Minibinder design against a Streptomyces amine oxidase

A phenylalanine on a strand, with an arginine in the adjoining loop, marked the site on this target, an amine oxidase sequence from an unclassified Streptomyces that may be only one domain of the enzyme. The binder was a helical protein of 81 residues. All structures and outcomes were computed, and none was measured in the laboratory.

Target sequence: MADLKATVTWTDVREALPREGVPVAAAITGRYPAGSEDGDAAPGEEFWLVATMYFTPRHFDNGEVTRDCFVDSDGVIRFPCTPGSDGGVTHWAELPTLPGTRTHFLGGEEVGPALRNAWRTASDT

Starting binder: SRRKTLENALETVEDLAAKLAKGEMPQDMVKIHAQKVLDAMEKQGIDVSEFKAENSGPFPSDEELLEFLRRLIELLRRELQ

Structure prediction before any mutation:
Amino acid sequence: MADLKATVTWTDVREALPREGVPVAAAITGRYPAGSEDGDAAPGEEFWLVATMYFTPRHFDNGEVTRDCFVDSDGVIRFPCTPGSDGGVTHWAELPTLPGTRTHFLGGEEVGPALRNAWRTASDT
Amino acid sequence: SRRKTLENALETVEDLAAKLAKGEMPQDMVKIHAQKVLDAMEKQGIDVSEFKAENSGPFPSDEELLEFLRRLIELLRRELQ
């Protein structure tokens, strides 16, 4: 078998938030700007960006604490929101693993041990 | 303000220590958050060079990282007096 398949379930942030520090697929809502006449998208039409983020009840950065937010690897902060908002996270999904394999997710709390181990092994050679 | 920054930092390190002690947060995540706290303290003029050096290296056990956090809490409390 060459193909491996996995099911993705999107969870509404109003129903549940992901475990702290676990990287997830975050669905970030946006809307196309009004007044465009190029015809590629209807003005105000909702779209979603999908990015890897983790949720945290406490994010300290530069002396400020932000509560109950999603954070990406660049430090961009987004908030759980209802559909129709701009720039917030409406849904999240567990990232798929590769079935039958050891899978690690970059950008999350569990990724550090894997990267540290790989870096240590490279340094030893 | 300086005081608000240090109060937020103290609460953050106390939270890290509690989660680490309960096995709820791995060392790497604790160290990432601790680095942000140390950076903010340095911006406030506090000499954290030894803490930064320790945080950049490995901690052989959770107990050693927890003791590091307790020392950081003590420093923050002294600065808030």

In the starting model, the target's F60 lay against N8, A9 and T12 of the binder's first helix and K36, V37 and A40 of its second. The target's R58 paired with binder E11 and T12, while its E20 and D61 formed salt bridges with binder K19 and K36, respectively. Each variant was built from the working design, meaning the best one up to that point, and compared with it.

Variant 1. E11L was predicted to give a far looser binder than the working design. In the first helix, E11 had formed a salt bridge with the target's R58, and leucine had no charge to offer that arginine. The complex could not be placed reliably, so the leucine's contacts were unknown, but the missing ion pair was a plausible cause.

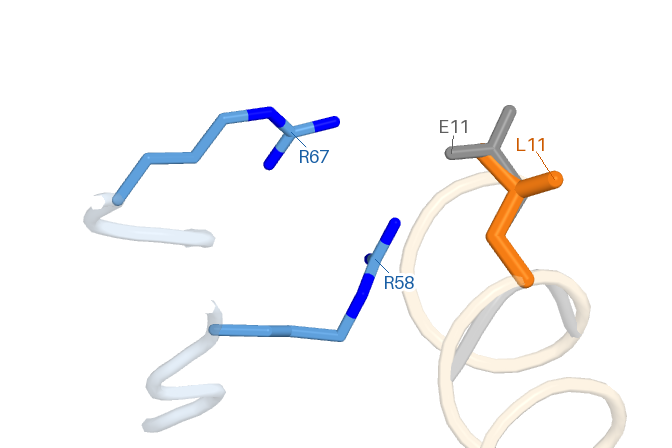
E11L laid onto the earlier pose near target R58 and R67, with the old side chain gray, the new one orange and target residues blue. The close-ups each come from a single predicted structure, whose polar contacts are dashed; the text follows the consensus of the predictions, so the two can differ.

Variant 2. After T12I/K19N/P26N/K36F, the binder was predicted to bind far more loosely. The mutations removed the T12 hydroxyl, which had hydrogen-bonded to target R58, and the lysines that had paired with target E20 and D61. They also replaced P26, a loop residue resting against target E109. No dependable binding geometry emerged, and the damage could not be assigned to any one change.

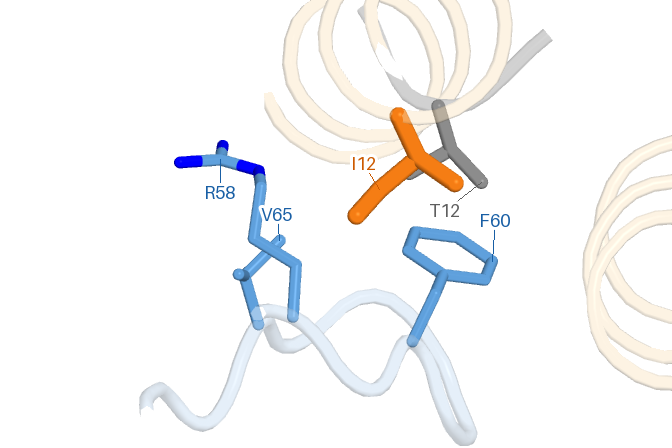
T12I with target R58, F60 and V65.

Variant 3. For E11Q, predicted binding deteriorated relative to the working design. The binder moved on the target, and Q11 only grazed the R58 with which E11 had formed a salt bridge. Glutamine has nearly the shape of glutamate and can still form hydrogen bonds, which suggested that the negative charge itself mattered here.

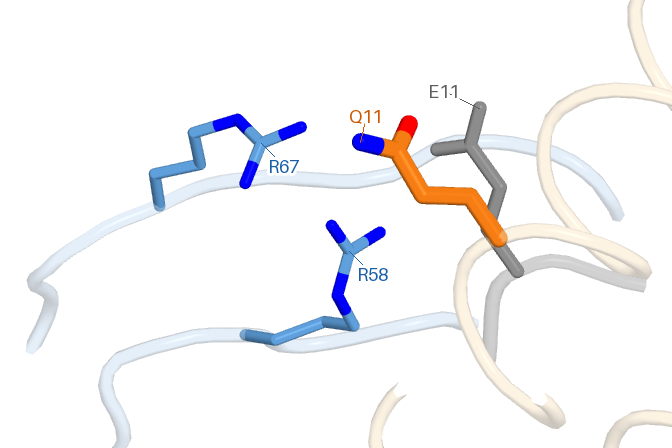
E11Q with target R58 and R67.

Variant 4. A9P/D15F/M25L/D28E: a much worse binder by prediction. Binder A9 had lain against target F60 and M25 against target E20, while D15 had only brushed target R58 and D28 had lacked a regular partner. The variant gave no trustworthy model of the complex. Proline could have distorted the first helix just where it met F60, although the other mutations could not be cleared.

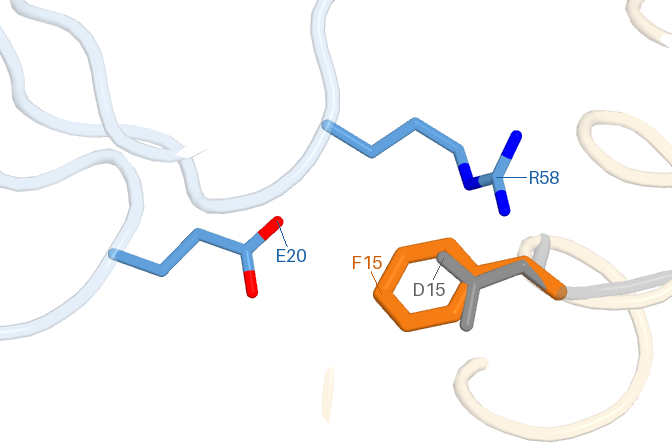
D15F laid onto the earlier pose, with target E20 and R58.

Variant 5. Introducing E11P lowered the binder's predicted affinity. The salt bridge to target R58 gave way to a marginal contact. Leucine, glutamine and proline had now all done worse than glutamate, consistent with a need for its charge. The contacts did not explain why proline, normally unwelcome in a helix, cost less than leucine.

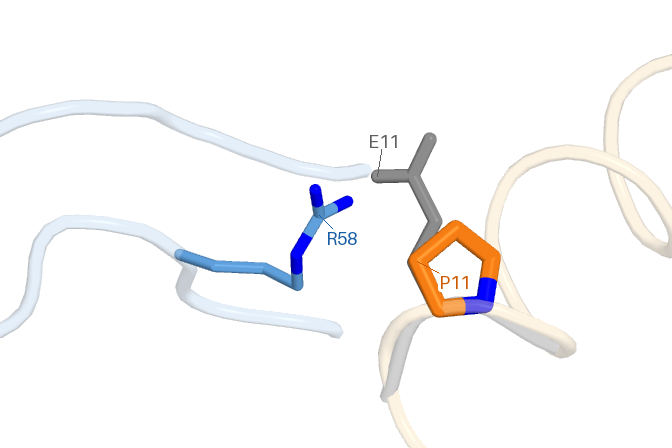
E11P with target R58, the old binder laid onto the new pose.

Variant 6. With N8D/T12V/K36R/K43E, binding was expected to decrease sharply. Binder N8 had touched target F60 and V65 and hydrogen-bonded to the G63 backbone, while T12, K36 and K43 had made polar contacts with target R58, D61 and N62, respectively. No reliable pose was found. Arginine kept the charge at position 36, but aspartate and valine gave up hydrogen-bond donors, and K43E put an acid near the target's acidic D61. Any of these changes might have contributed.

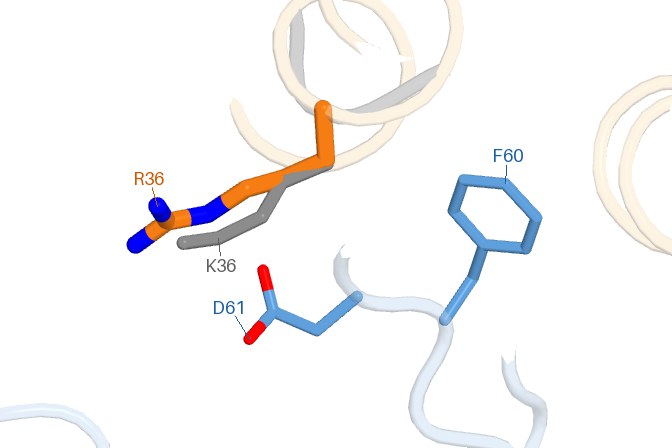
K36R laid onto the earlier pose, with target F60 and D61.

Variant 7. D28N was predicted to give a tighter binder than the working design. In the second helix, D28 had made no lasting contact, whereas N28 settled against target F105, and the neighboring binder residue M29 gained a contact with target G21. A neutral amide is easier to bury beside an aromatic ring than a carboxylate, which may have let this end of the helix approach. D28N was carried forward.

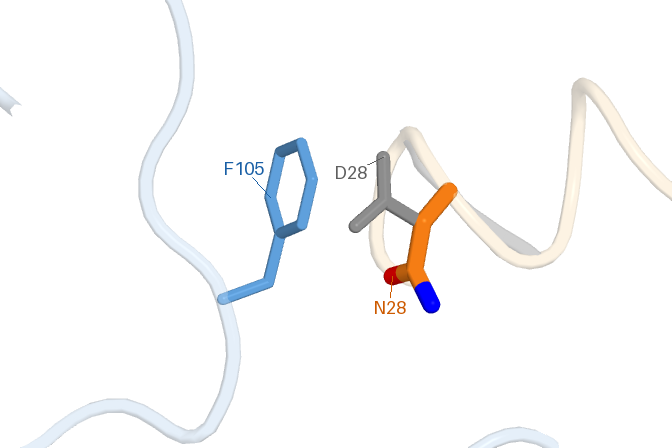
D28N with target F105, the old binder laid onto the new pose.

Variant 8. After K31Y/K36Y/S56F/G57Y, the binder was predicted to bind more tightly. Y36 gave up the lysine's salt bridge to target D61 but lay along target H59, F60 and D61. The binder repositioned, and its H33 gained a hydrogen bond to target E20. Binder positions 31 and 56 remained without consistent contacts, and Y57, in a loop, only skimmed target R116 and R120. The broad ring of Y36 was the most plausible source of the gain, though this variant did not isolate it. All four mutations entered the working design.

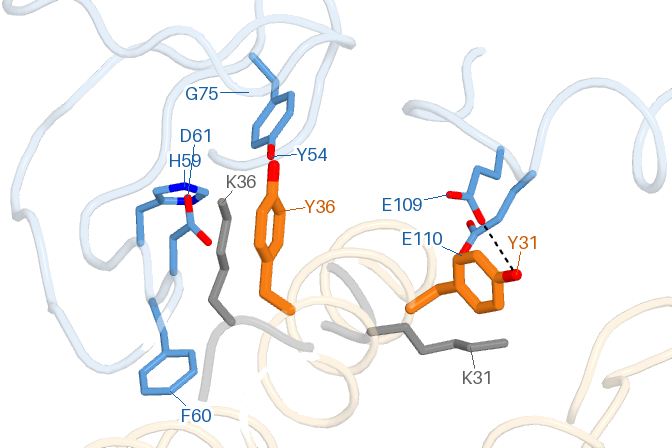
K36Y and K31Y with target residues including Y54, H59, F60, D61, E109 and E110.

Variant 9. For A9S/Q27H/M29I/Y36F, predicted binding deteriorated severely. Binder A9 had touched target F60, M29 had reached target E20, G21 and Y54, and Y36 had covered target H59 through D61; Q27 had no regular partner. The new complex was too uncertain to interpret. A polar group beside F60, a shorter branched side chain at 29 or the missing hydroxyl at 36 could each have hurt.

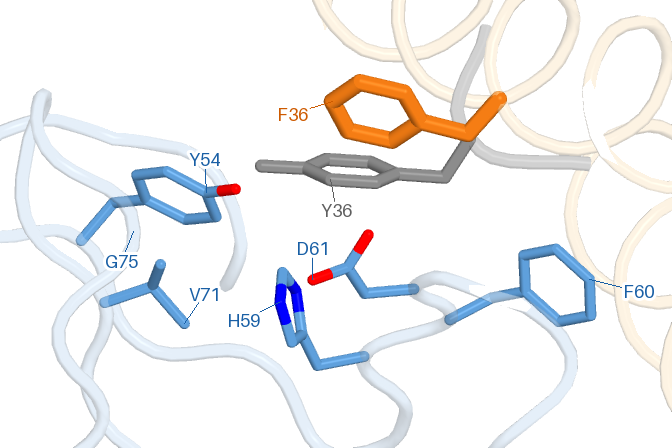
Y36F with target Y54, H59, F60, D61, V71 and G75.

Variant 10. T5L/A9K/Y36V/F59Y: a far worse binder in the prediction. Binder T5 had rested on target G63, and the binder's loop residue F59 on target A114. A9K put a long, charged side chain where a methyl group had met target F60, and Y36V removed the ring from the same strand. Both were reasonable suspects, but the cause stayed open, and there was no credible pose to inspect.

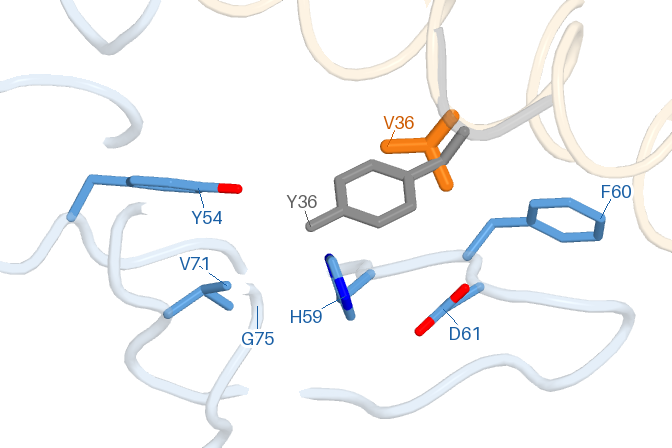
Y36V laid onto the earlier pose, with target residues including H59, F60 and D61.

Variant 11. Introducing H33K/A40W raised the binder's predicted affinity. Where H33 had hydrogen-bonded to target E20, K33 formed a salt bridge with it and added hydrogen bonds to target T56 and the R58 backbone. Further along the second helix, A40 had touched only target F60, whereas W40 also covered N62 and G63. The binder resettled, bringing its N28 against target F105 again and its D15 close to the like charge of target E20. A flexible cation suited the cluster of oxygen atoms, and an indole offered more surface to the turn beyond F60, so either or both may have helped. The pair was carried forward.

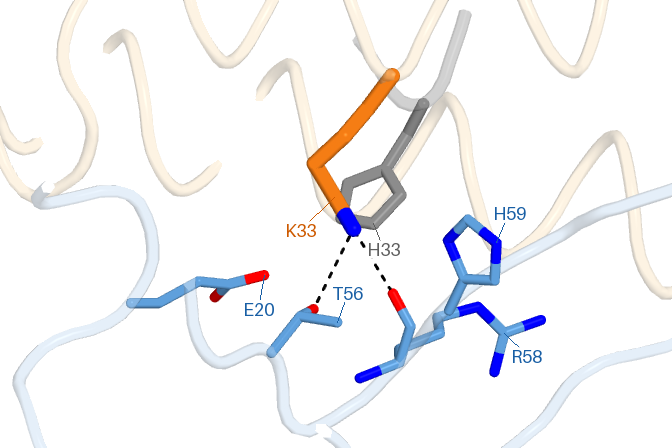
H33K with target E20, T56, R58 and H59.

Variant 12. With Y36Q, binding was expected to decrease relative to the working design. Tyrosine had lain along target H59, F60 and D61, but glutamine made only glancing contact with Y54, H59 and F60. Binder K33 also lost its salt bridge to target E20. This single mutation showed that tyrosine was preferred, probably because its ring covered the strand and helped hold the second helix in place.

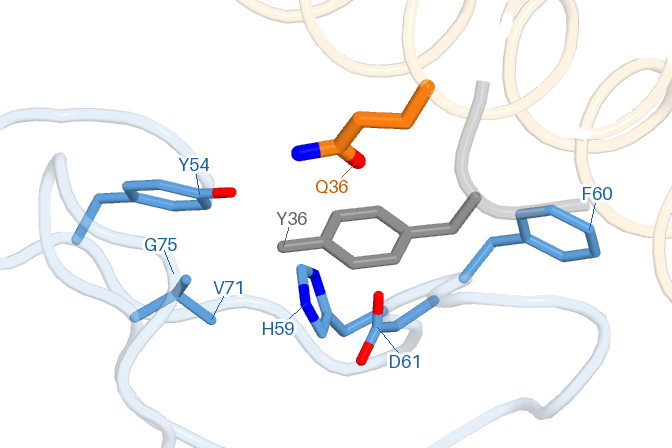
Y36Q with target residues including Y54, H59, F60 and D61.

Variant 13. T12S/Y57F was predicted to be about on par with the working design. Binder S12 kept the hydrogen bond to target R58 but lost the threonine's close packing with R58 and F60. Binder Y57 had by then come to rest on target F105, a contact that F57 did not maintain. Unless the effects offset each other, the methyl at 12 and the loop contact mattered little. Neither mutation was kept.

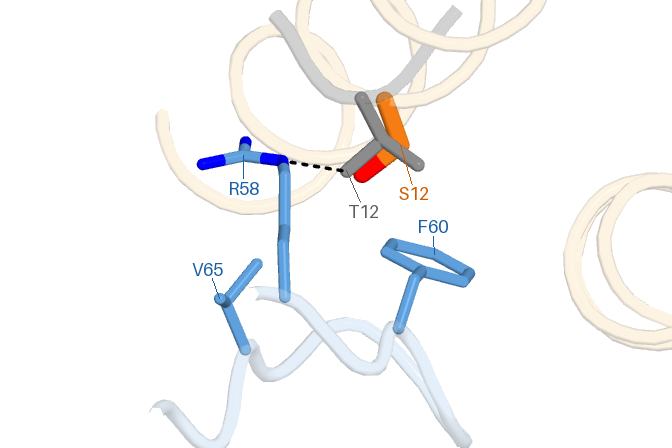
T12S with target R58, F60 and V65.

Variant 14. After N8Y, the binder was expected to bind far more loosely. Tyrosine retained the contacts with target F60 and V65 and the main-chain hydrogen bond to target R58, but lost the asparagine's hydrogen bond to the G63 backbone. Target F60 also gained a contact with binder T5 and lost the one with binder Y36. The position appeared to need a compact side chain that could bond to the target's turn without disturbing the fit around F60.

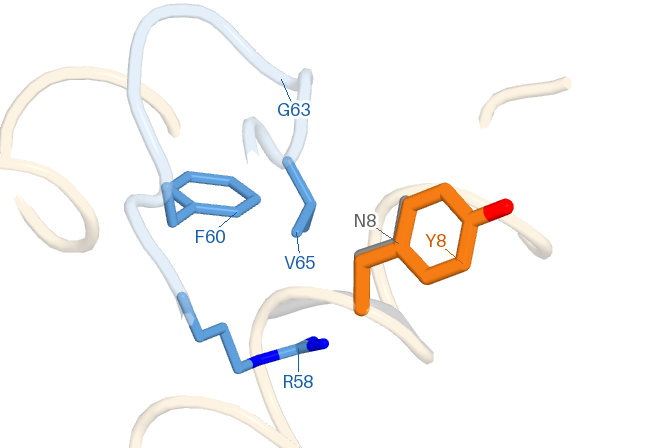
N8Y with target R58, F60, G63 and V65, the old binder laid onto the new pose.

Variant 15. For A9V/D15Y, predicted binding deteriorated greatly. Binder V9 still touched target F60, and Y15 replaced the like-charge approach to target E20 with a hydrogen bond and packing against E20 and R58. However, binder K33 left target E20 and T56 for Y54 and H59, and binder N8 lost contact with F60. Tyrosine may have displaced the lysine, or valine may have crowded F60, outweighing any relief of repulsion.

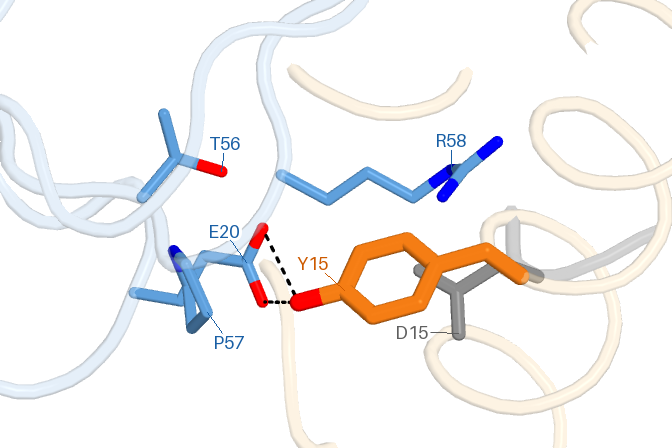
D15Y with target E20, T56, P57 and R58.

Variant 16. K19S/P26M: a worse binder by prediction. K19 had formed a salt bridge with target E20, which serine no longer reached. In the binder's loop, P26 had just brushed target G21, while M26 lay against G21, V22 and G108. The binder shifted, its D15 left E20 to pair with target R58, and its F59 met target R116, but its N28 lost target F105. The added contacts apparently did not make up for those lost, though the two mutations were not tested separately.

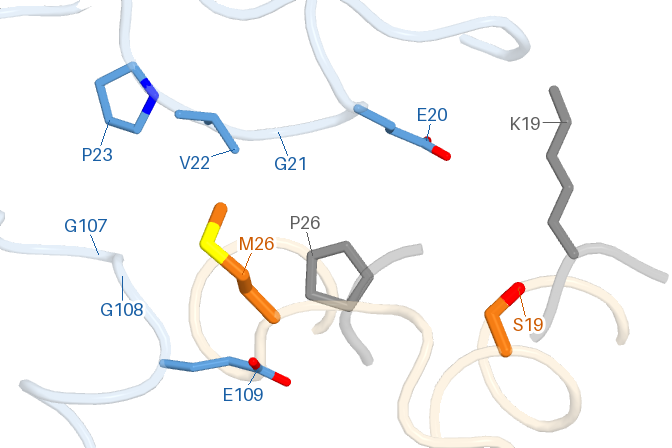
P26M and K19S with target residues including E20, G21, V22 and G108.

The best design overall was variant 11, carrying D28N/K31Y/H33K/K36Y/A40W/S56F/G57Y. It was predicted to bind far better than the starting design, and its interface was modelled with confidence.

Final binder: SRRKTLENALETVEDLAAKLAKGEMPQNMVYIKAQYVLDWMEKQGIDVSEFKAENFYPFPSDEELLEFLRRLIELLRRELQ

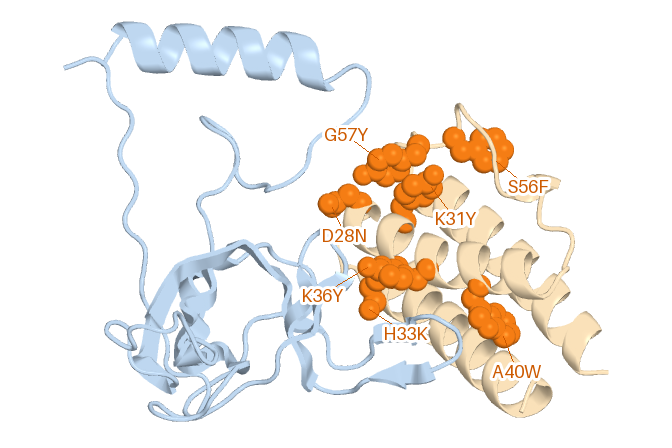
The whole final complex, with the target pale blue, the binder pale orange and side chains that differ from the start shown as orange spheres.

The predictions favored a binder that enclosed the target's F60 between two helices. The first helix contributed small side chains, N8, A9 and T12, with N8 also bonding to the target's G63 backbone. The second contributed V37 and the large aromatics Y36 and W40. Tyrosine beat glutamine at 36 directly, whereas tryptophan at 40 was only tested together with H33K.

Around that core, the models favored complementary charges: glutamate at binder position 11 for target R58, and lysines at 19 and 33 for target E20. Either threonine or serine at 12 could supply a hydroxyl to R58, and neutral asparagine at 28 suited target F105 better than aspartate. The clearest things to avoid were an uncharged residue at 11, a bulky ring at 8 and loss of the ring at 36. Every variant that replaced A9, put an aromatic at 15 or removed K19 was also predicted to bind worse, but each carried other mutations, so those cautions were less certain.